A phenylalanine on one strand of the target, an EVE domain-containing protein from a Dehalococcoidia bacterium, lies beneath several aromatic side chains of the starting design, a 79-residue helical minibinder. All structures and binding effects described here come from computation, and none is an experimental finding.

Target sequence: MKSSPDQKPHCYFAVFGNPHTPGHVHVEEGGYGHKNLPEDLLQGDLLLLYCTGTYAKYQRSVPGFGIVSEVSKEFKKFKYDYFPFKIPLPLEYIRFQLTNQDLDKLSNIRFDSYWFFRISNESFSSVMRGALLSSNKNVF

Starting binder sequence: MSEEEFLRFFRAFVLALEVTLGFDEDEVIDFLAQYFSQTVSLGDLEKFAKRLRDSDDPEGRRLYRLLKKAIRKIKRARR

Predicted starting complex, target first:
Amino acid sequence: MKSSPDQKPHCYFAVFGNPHTPGHVHVEEGGYGHKNLPEDLLQGDLLLLYCTGTYAKYQRSVPGFGIVSEVSKEFKKFKYDYFPFKIPLPLEYIRFQLTNQDLDKLSNIRFDSYWFFRISNESFSSVMRGALLSSNKNVF
Amino acid sequence: MSEEEFLRFFRAFVLALEVTLGFDEDEVIDFLAQYFSQTVSLGDLEKFAKRLRDSDDPEGRRLYRLLKKAIRKIKRARR
């Protein structure tokens, strides 16, 4: 058997602060460089692209998701294909969908800078399924 | 968006839904229909589907089937 059960792409919560701060980027730019990139970030990994309260256009919401297209560990940079939602997903919706473990991680995060943390594929799947078509009216 | 850019994007999108997120085929088709109805014109979707139909590999033919089903769903929803 060649396939490993742990070869599924990883899922991350990726945080974007005020894009007008020097060195920050807009979520639509599809990547950035940062010293704190996850060591196991790989092409094909999924990102929930969360914009903080200082990100005026999308404050406290996830305007879309990313699929990592390139990772450069040497230059500490990555790129992703950006998949916007029609309506950004508010933080309260995200909190409702996360597993308890991932919710605990989110609760301990300071939302004033760019950074990543790993979330389960289950949490990511719940967010996406809840966003699908005939789900909660008040989310979309 | 060019056809080649769309096809790369579409392959990555389907893989994310099916493999990483564990969606079944009906869920994938529903998500594709909802997402593309908001982001891509029907004319462009038909053009992209035609490009996939002309593919000579099994993955391309499967992607074609998924996209055609999504397009059909979009058309029905617009009636």
């Amino acid at each position: 058997m060649k396939s490993s059960p742990d070869q599924k792409p990883h899922c991350y919560f990726a945080v974007f602060g005020n894009p007008h701060t020097p060195g920050h980027v807009h979520v639509e730019e599809g990547g950035y460089g940062h010293k704190n990139l996850p060591e196991d970030l790989l092409q094909g990994d999924l990102l929930l692209l969360y914009c903080t309260g200082t990100y005026a256009k999308y404050q406290r919401s996830v305007p879309g998701f990313g699929i990592v297209s390139e990772v450069s560990k040497e230059f500490k940079k990555f790129k992703y294909d950006y998949f916007p939602f029609k309506i950004p997903l508010p933080l309260e919706y995200i909190r409702f969908q996360l597993t308890n473990q991932d919710l605990d991680k989110l609760s301990n995060i300071r939302f004033d800078s760019y950074w990543f943390f790993r979330i389960s594929n289950e949490s990511f799947s719940s967010v996406m399924r809840g966003a699908l078509l005939s789900s909660n009216k008040n989310v979309f | 968006m060019s056809e080649e850019e769309f096809l790369r994007f579409f392959r990555a999108f389907v893989l994310a839904l099916e493999v990483t997120l564990g969606f079944d085929e009906d869920e994938v088709i529903d998500f594709l229909a909802q997402y593309f109805s908001q982001t891509v014109s029907l004319g462009d979707l038909e053009k992209f589907a035609k490009r996939l139909r002309d593919s000579d590999d099994p993955e391309g033919r499967r992607l074609y089937r998924l996209l055609k089903k999504a397009i059909r769903k979009i058309k029905r929803a617009r009636r």

That phenylalanine is the target's Phe83, covered by the binder's Phe9, Phe13 and Tyr35. Beside it, the target's Asp81 forms a salt bridge with binder Arg8. The end of the binder's first helix, the following loop and the second helix meet a target helix carrying Ser125, Met128 and Arg129. Each trial makes substitutions in the parent, meaning the best binder so far, and is judged against it.

Is binding tighter or looser after Leu17→Met and Thr20→Met? Looser, by prediction. In the parent's first helix, Leu17 only grazes the target's Met128, while Thr20 rests against the target's Pro9 and Leu46 and hydrogen bonds through its backbone to Asn121. The variant cannot be placed with confidence. A long methionine may crowd the space that threonine fills, but either substitution could be responsible.

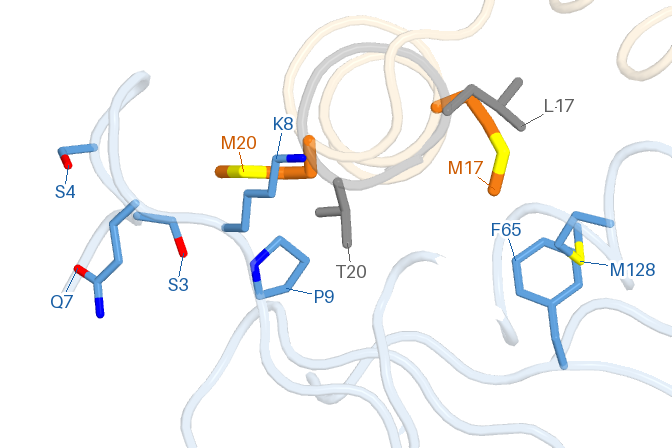
Thr20→Met and Leu17→Met near the target's Pro9, Phe65 and Met128, with old side chains in gray, new ones in orange and target residues in blue. Each close-up shows one of several predicted models, with close polar atoms joined by dashes; some don't hold up in repeat predictions, and the text doesn't count them.

Do Leu21→Tyr and Glu27→Asn improve binding to the target? No, they are a predicted regression. Leu21, at the end of the first helix, nestles among the target's Leu46, Phe124, Ser125 and Met128, and Glu27, in the second helix, forms a salt bridge with the target's Arg129. No reliable pose emerges. Tyrosine may be too large for that niche, and asparagine lacks the charge for the bridge, but their effects cannot be separated.

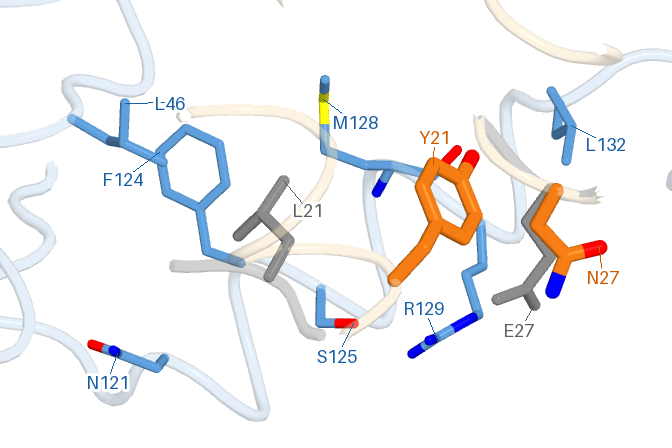
Leu21→Tyr and Glu27→Asn, overlaid on the parent's pose, with the target's Leu46, Phe124, Met128 and Arg129.

Should the Tyr35→Ser variant bind worse than the parent? Yes, it is expected to bind far worse. From the second helix, Tyr35 lies against the target's Phe83 and Pro84 and hydrogen bonds to the Pro84 backbone. With serine, the binder's position becomes uncertain. Serine keeps a hydroxyl but has neither the reach nor the flat surface of the ring, which probably explains the loss.

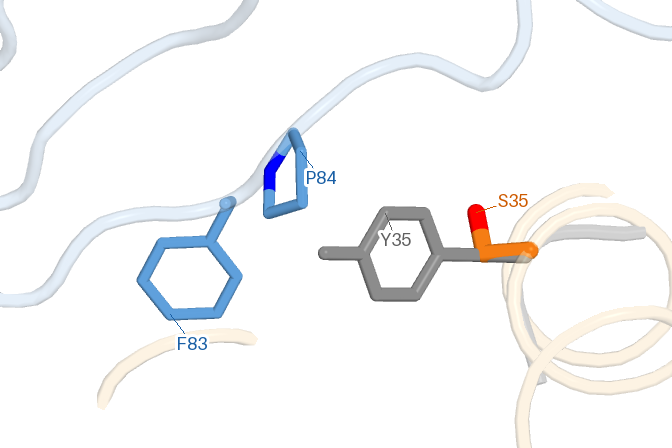
Tyr35→Ser, overlaid on the parent's pose, beside the target's Phe83 and Pro84.

Is the variant with Leu17→Trp and Phe23→Glu a stronger binder than the parent? No, it is modelled as much weaker. Phe23 reaches from the loop onto the target's Met128 and Arg129, whereas Leu17 is marginal to the interface. The variant has no dependable pose. Glutamate might seem a natural partner for arginine, but it gives up a broad nonpolar face; the bulky tryptophan may also be at fault.

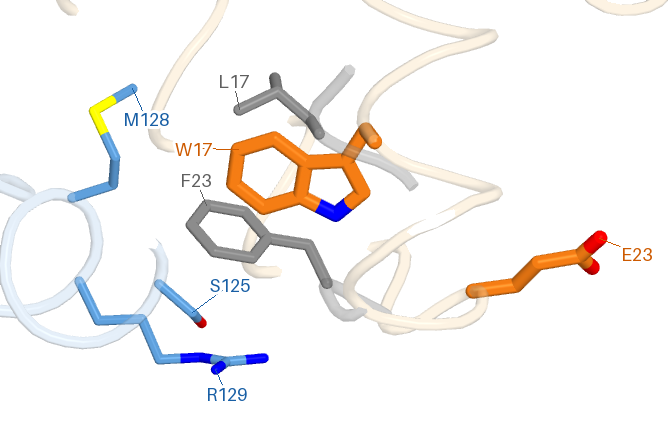
Phe23→Glu and Leu17→Trp, overlaid on the parent's pose, with the target's Ser125, Met128 and Arg129.

Could Thr39→Leu be a favourable change for binding? Yes, the prediction is favourable. Neither side chain at this second-helix position makes lasting contact with the target, although binder Gln34 gains a hydrogen bond to the target's Asn136. Leucine generally suits a helix better than threonine and may steady this one, but the contacts offer no direct explanation. Leu39 is carried forward.

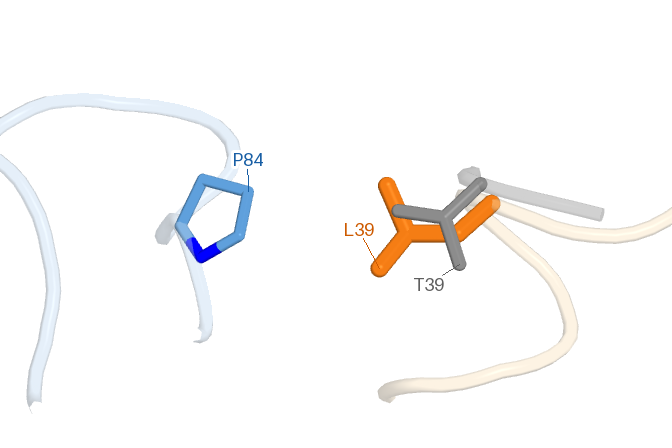
Thr39→Leu near the target's Pro84.

Tighter or looser binding after Thr20→Val? Much looser, as computed. The parent's contacts with the target's Pro9, Leu46 and Asn121 give way to an uncertain placement. Valine is almost the same shape as threonine, with a methyl in place of the hydroxyl. Since methionine also appeared in a losing variant, the inference is that this spot needs some polarity, even though the hydrogen bond to Asn121 comes from the backbone.

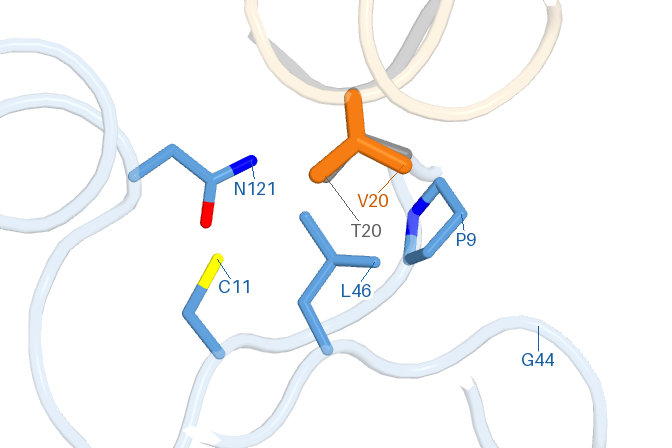
Thr20→Val, overlaid on the parent's pose, with the target's Pro9, Leu46 and Asn121.

Does the variant with Ala16→Glu and Leu21→Ile represent an improvement? No, a large predicted regression. Ala16, in the first helix, sits against the target's Leu46 and Ile67, and Leu21 shares Leu46 with it. The variant finds no trustworthy pose. Glutamate would push a charge against greasy side chains, and isoleucine branches closer to the backbone than leucine, so either could spoil the fit.

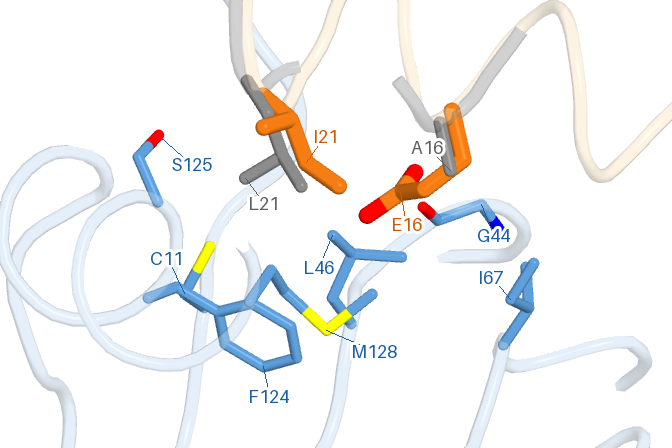
Leu21→Ile and Ala16→Glu, overlaid on the parent's pose, with the target's Leu46, Ile67, Phe124 and Met128.

Would Phe23→Asn leave the binder worse off than the parent? Yes, far worse by prediction. The ring that covered the target's Met128 and Arg129 becomes a short polar amide, and the pose is left unresolved. With no second substitution involved, this points to nonpolar packing as the likely job of position 23.

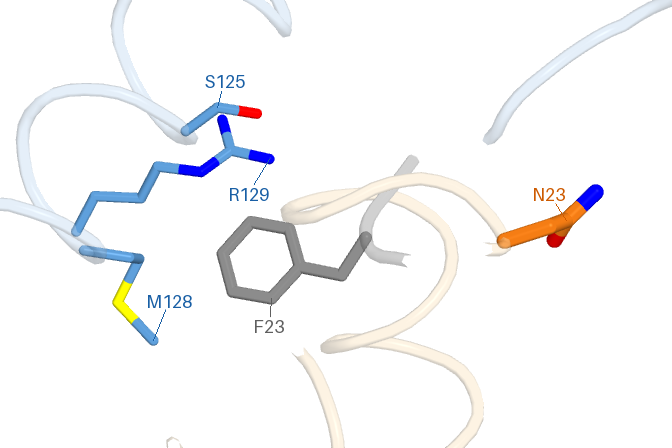
Phe23→Asn, overlaid on the parent's pose, beside the target's Ser125, Met128 and Arg129.

Do Phe9→Gln and Lys73→Leu make a stronger binder? Yes, the modelled binding is stronger. In the first helix, Phe9 touched the target's Asp81 and Phe83, while Gln9 touches only Asp81. Position 73, in the fourth helix, has no regular target contact before or after.

Elsewhere, binder Phe13 gains the target's Ile67, binder Phe23 gains Ser125, and binder Glu5 comes close to the like-charged Asp81. Binder Leu21 loses the target's Met128, and the hydrogen bonds from Gln34 to Asn136 and from Tyr35 to Pro84 disappear. An amide may be a better neighbour for aspartate than a ring, or Leu73 may help the fold. Neither is tested alone, and both pass into the parent.

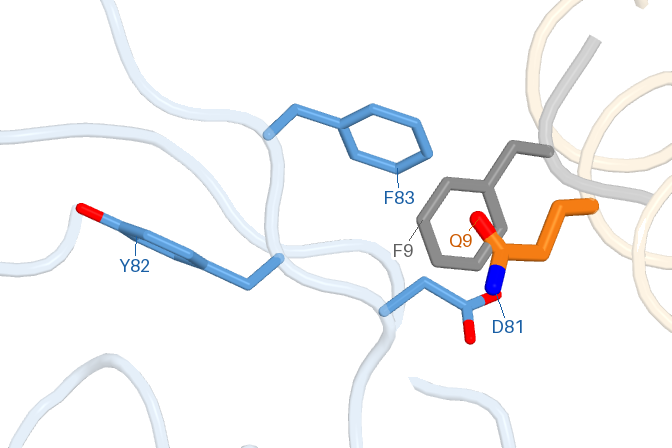
Phe9→Gln with the target's Asp81, Tyr82 and Phe83.

Is the pairing of Leu21→Ile and Phe23→Tyr favourable for binding? No, it is predicted to be strongly unfavourable. In this parent, Leu21 lies against the target's Leu46 and Phe124 and hydrogen bonds through its backbone to Ser125, while Phe23 covers the target's Ser125, Met128 and Arg129. Both substitutions look conservative, yet no convincing pose remains, which suggests that this corner is sensitive to exact shape.

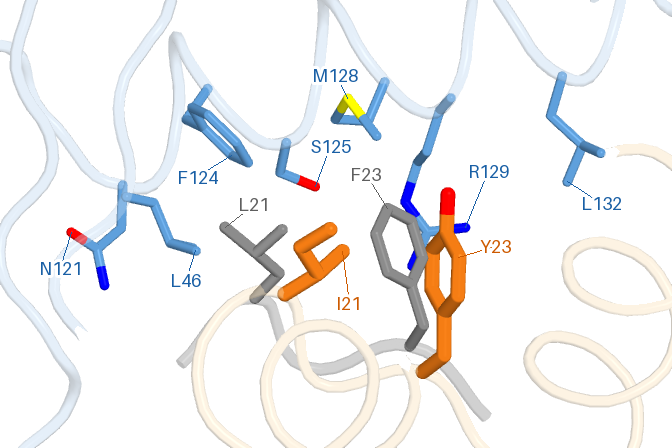
Leu21→Ile and Phe23→Tyr with the target's Leu46, Phe124, Ser125, Met128 and Arg129.

Is binding tighter or looser with Gln9→Tyr and Phe36→Val? Far looser, in the model. Gln9 touches the target's Asp81, and Phe36, in the second helix, leans on the target's Phe83. The variant cannot be positioned reliably. Tyrosine returns a ring to the aspartate's side, and valine may be too short to reach Phe83; either or both could matter.

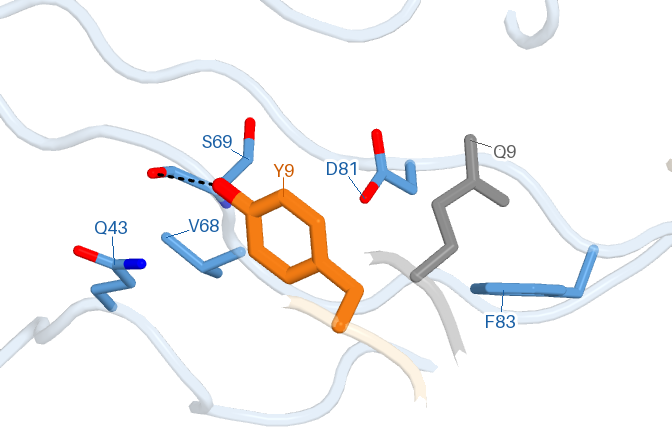
Gln9→Tyr near the target's Ser69, Asp81 and Phe83.

Does Gln34→Leu improve binding? No, predicted binding is about the same. Gln34, in the second helix, hydrogen bonds to the target's Ser135, and leucine packs against that same serine. One modest contact seems to stand in for another, so the parent keeps its glutamine.

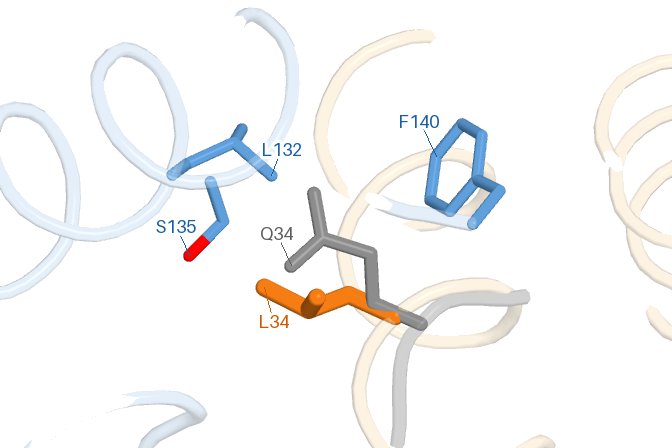
Gln34→Leu with the target's Leu132, Ser135 and Phe140.

Should Phe23→Tyr on its own bind worse than the parent? Yes, it is expected to be far worse. Tyrosine hydrogen bonds to the target's Ser125 and stays on Arg129, but leaves Met128, and the whole binder shifts. Binder Leu21 loses its backbone hydrogen bond to Ser125, and binder Phe13 and Asp30 lose the target's Ile67 and Leu132.

Binder Gln9 gains the target's Phe83 and Tyr35 regains its bond to the Pro84 backbone, evidently without making up the difference. Accommodating one hydroxyl seems to disturb the packing around it. This substitution could also account for the earlier loss alongside Leu21→Ile.

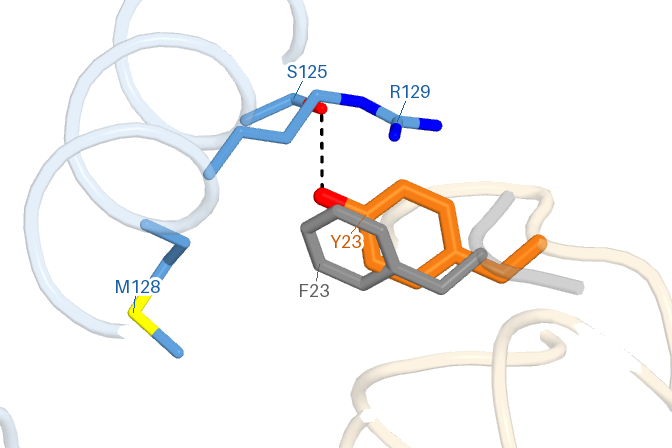
Phe23→Tyr beside the target's Ser125, Met128 and Arg129.

Is the variant with Glu5→Tyr and Tyr35→Leu stronger than the parent? No, it is computed to be much weaker. Tyr5, in the first helix, removes a like charge from beside the target's Asp81 but hardly reaches it. Tyr35 spanned the target's Phe65, Phe83, Pro84 and Phe85, of which leucine keeps only Phe65. Binder Leu39 picks up Pro84, while Phe13 loses the target's Ile67. Given the serine result, the missing ring is the likelier cause, though it is not isolated here.

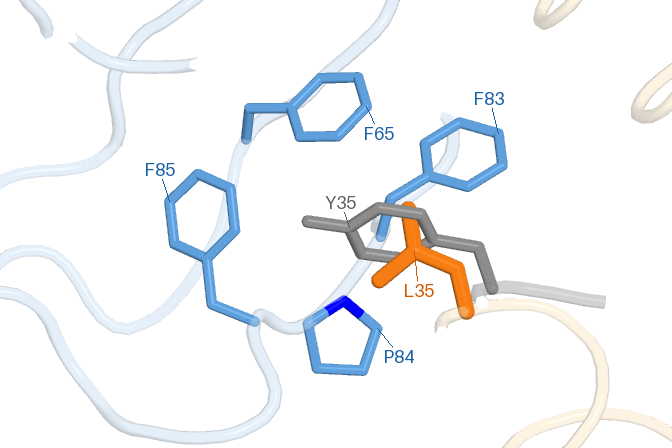
Tyr35→Leu with the target's Phe65, Phe83, Pro84 and Phe85.

Are Ala12→Asp and Gln38→Arg favourable changes? No, together they are predicted to be unfavourable. Ala12, in the first helix, only brushed the target's Ile67, and Asp12 lands near the negative Asp81. Gln38, in the second helix, skimmed the target's Pro84; Arg38 packs against Lys86 and Phe140 and hydrogen bonds to the Phe140 backbone, but brings its positive charge close to the lysine's.

Binder Leu21 and Glu27 gain packing on the target's Met128 and Arg129, while binder Phe13 loses Ile67 and Tyr35 loses Phe65 and Phe85. Two like-charge pairings and thinner aromatic packing plausibly outweigh the new contacts.

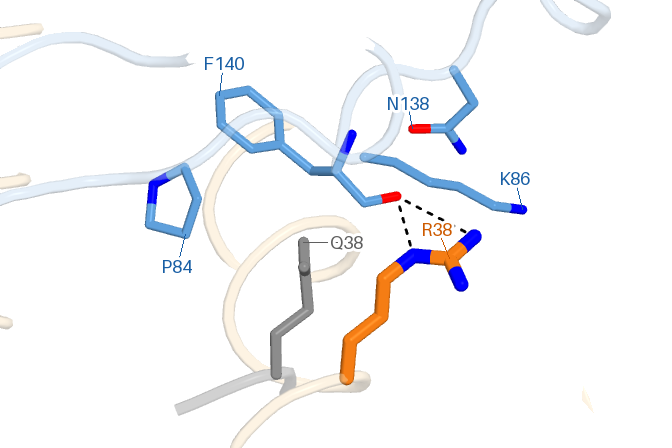
Gln38→Arg with the target's Pro84, Lys86 and Phe140.

Tighter or looser after Leu21→Thr? The prediction is much looser. Threonine touches the target's Phe124, Ser125 and Met128, but lacks leucine's contact with Leu46 and its backbone bond to Ser125. Binder Thr20 takes over that bond and meets Phe124 while leaving the target's Pro9, and binder Gln9 and Phe13 lose Asp81 and Ile67. The first helix appears to resettle around a shorter, more polar side chain.

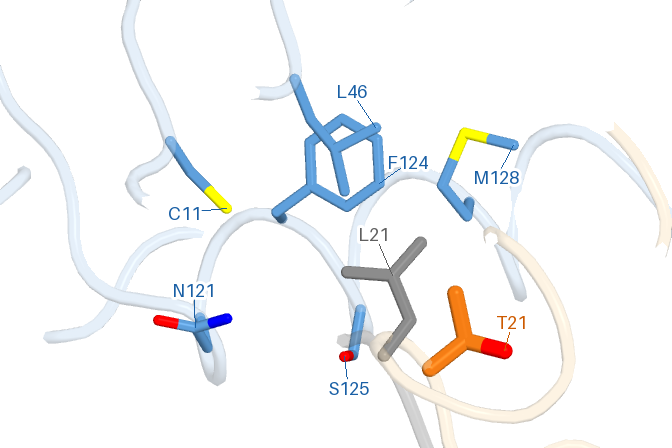
Leu21→Thr with the target's Leu46, Phe124, Ser125 and Met128.

Is Phe23→Gln an improvement? No, it is a large regression in predicted binding. The ring's contacts with the target's Ser125, Met128 and Arg129 give way to an ill-defined pose. Glutamine reaches farther than asparagine, but every replacement tried here adds polarity, and each variant fares badly. A wholly nonpolar ring seems to fit best.

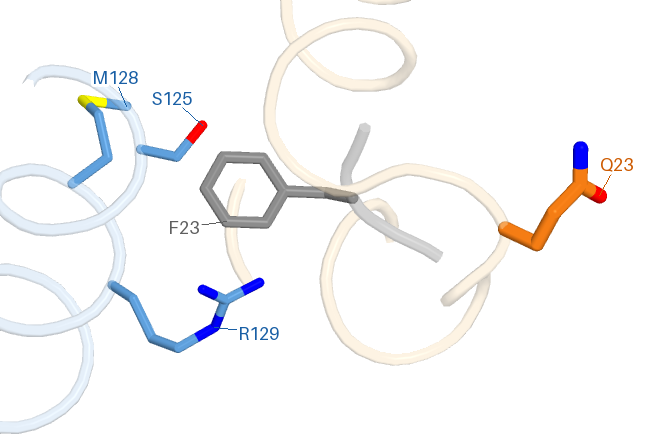
Phe23→Gln, overlaid on the parent's pose, beside the target's Ser125, Met128 and Arg129.

Would the variant with Glu27→Trp and Gln34→Met bind worse than the parent? No, it is expected to bind better. Trp27 gives up the salt bridge with the target's Arg129 and instead lies across Arg129, Leu132 and Leu133. Met34 trades the hydrogen bond to the target's Ser135 for packing on Lys86, Leu132 and Ser135, while binder Asp30 loses Leu132.

Broader burial of the target's leucines may be worth more than two polar links that compete with water. Leucine at position 34 made little difference, but that does not show how methionine and tryptophan share the credit. Both are kept.

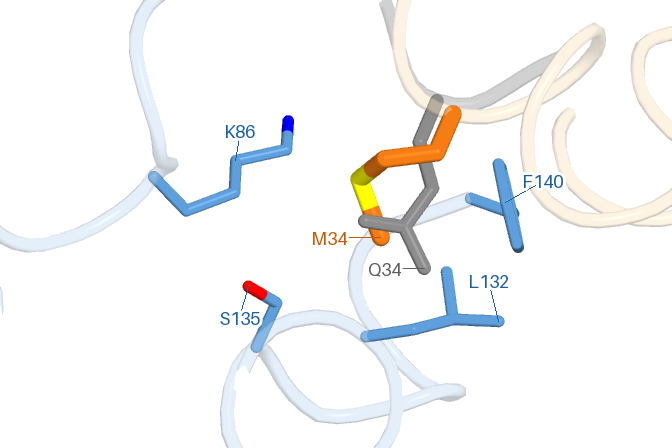
Gln34→Met with the target's Lys86, Leu132, Ser135 and Phe140.

This variant is the best design overall, combining Phe9→Gln, Glu27→Trp, Gln34→Met, Thr39→Leu and Lys73→Leu. It is predicted to bind far better than the starting design, with a confidently modelled interface.

Final binder sequence: MSEEEFLRQFRAFVLALEVTLGFDEDWVIDFLAMYFSQLVSLGDLEKFAKRLRDSDDPEGRRLYRLLKKAIRLIKRARR

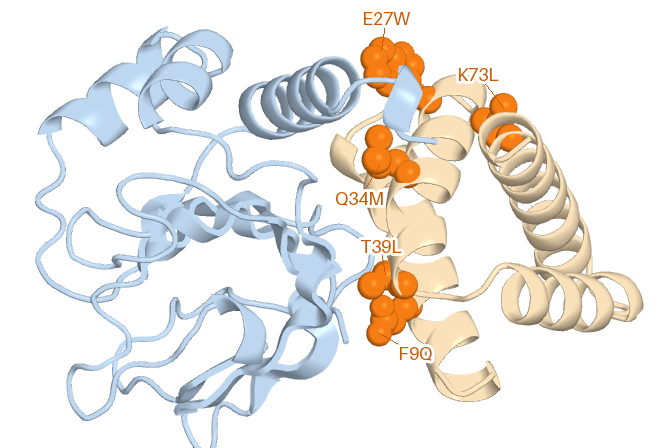
The whole final complex, with the target in pale blue, the binder in pale orange and side chains that differ from the start as orange spheres.

For this target, the predictions favour a binder that covers two largely nonpolar patches. Around the target's Phe65 and Phe83, they favour the ring of binder Tyr35, accompanied by Phe13, Phe36 and Leu39, which also reaches Phe83 in the final model. Across the target's Leu46 and the helix from Asn121 to Arg129, they favour a close fit: small, polar Thr20, aliphatic Leu21 and an unadorned Phe23, with little Ala16 alongside.

The edges appear more adaptable. Large nonpolar side chains at binder positions 27 and 34 are favoured as a pair, joining Phe31 around the target's Leu132. Beside the target's Asp81, the best design keeps the Arg8 salt bridge and carries a neutral Gln9, whose benefit is known only in combination with Leu73.

The predictions argue against shrinking binder Tyr35, adding polarity at 23, reshaping Leu21 or removing the hydroxyl of Thr20. More tentatively, they discourage new charges against the target's Leu46 and Ile67, and added like charges near its Asp81 and Lys86. A new hydrogen bond is unlikely to help if it displaces the packing already in place.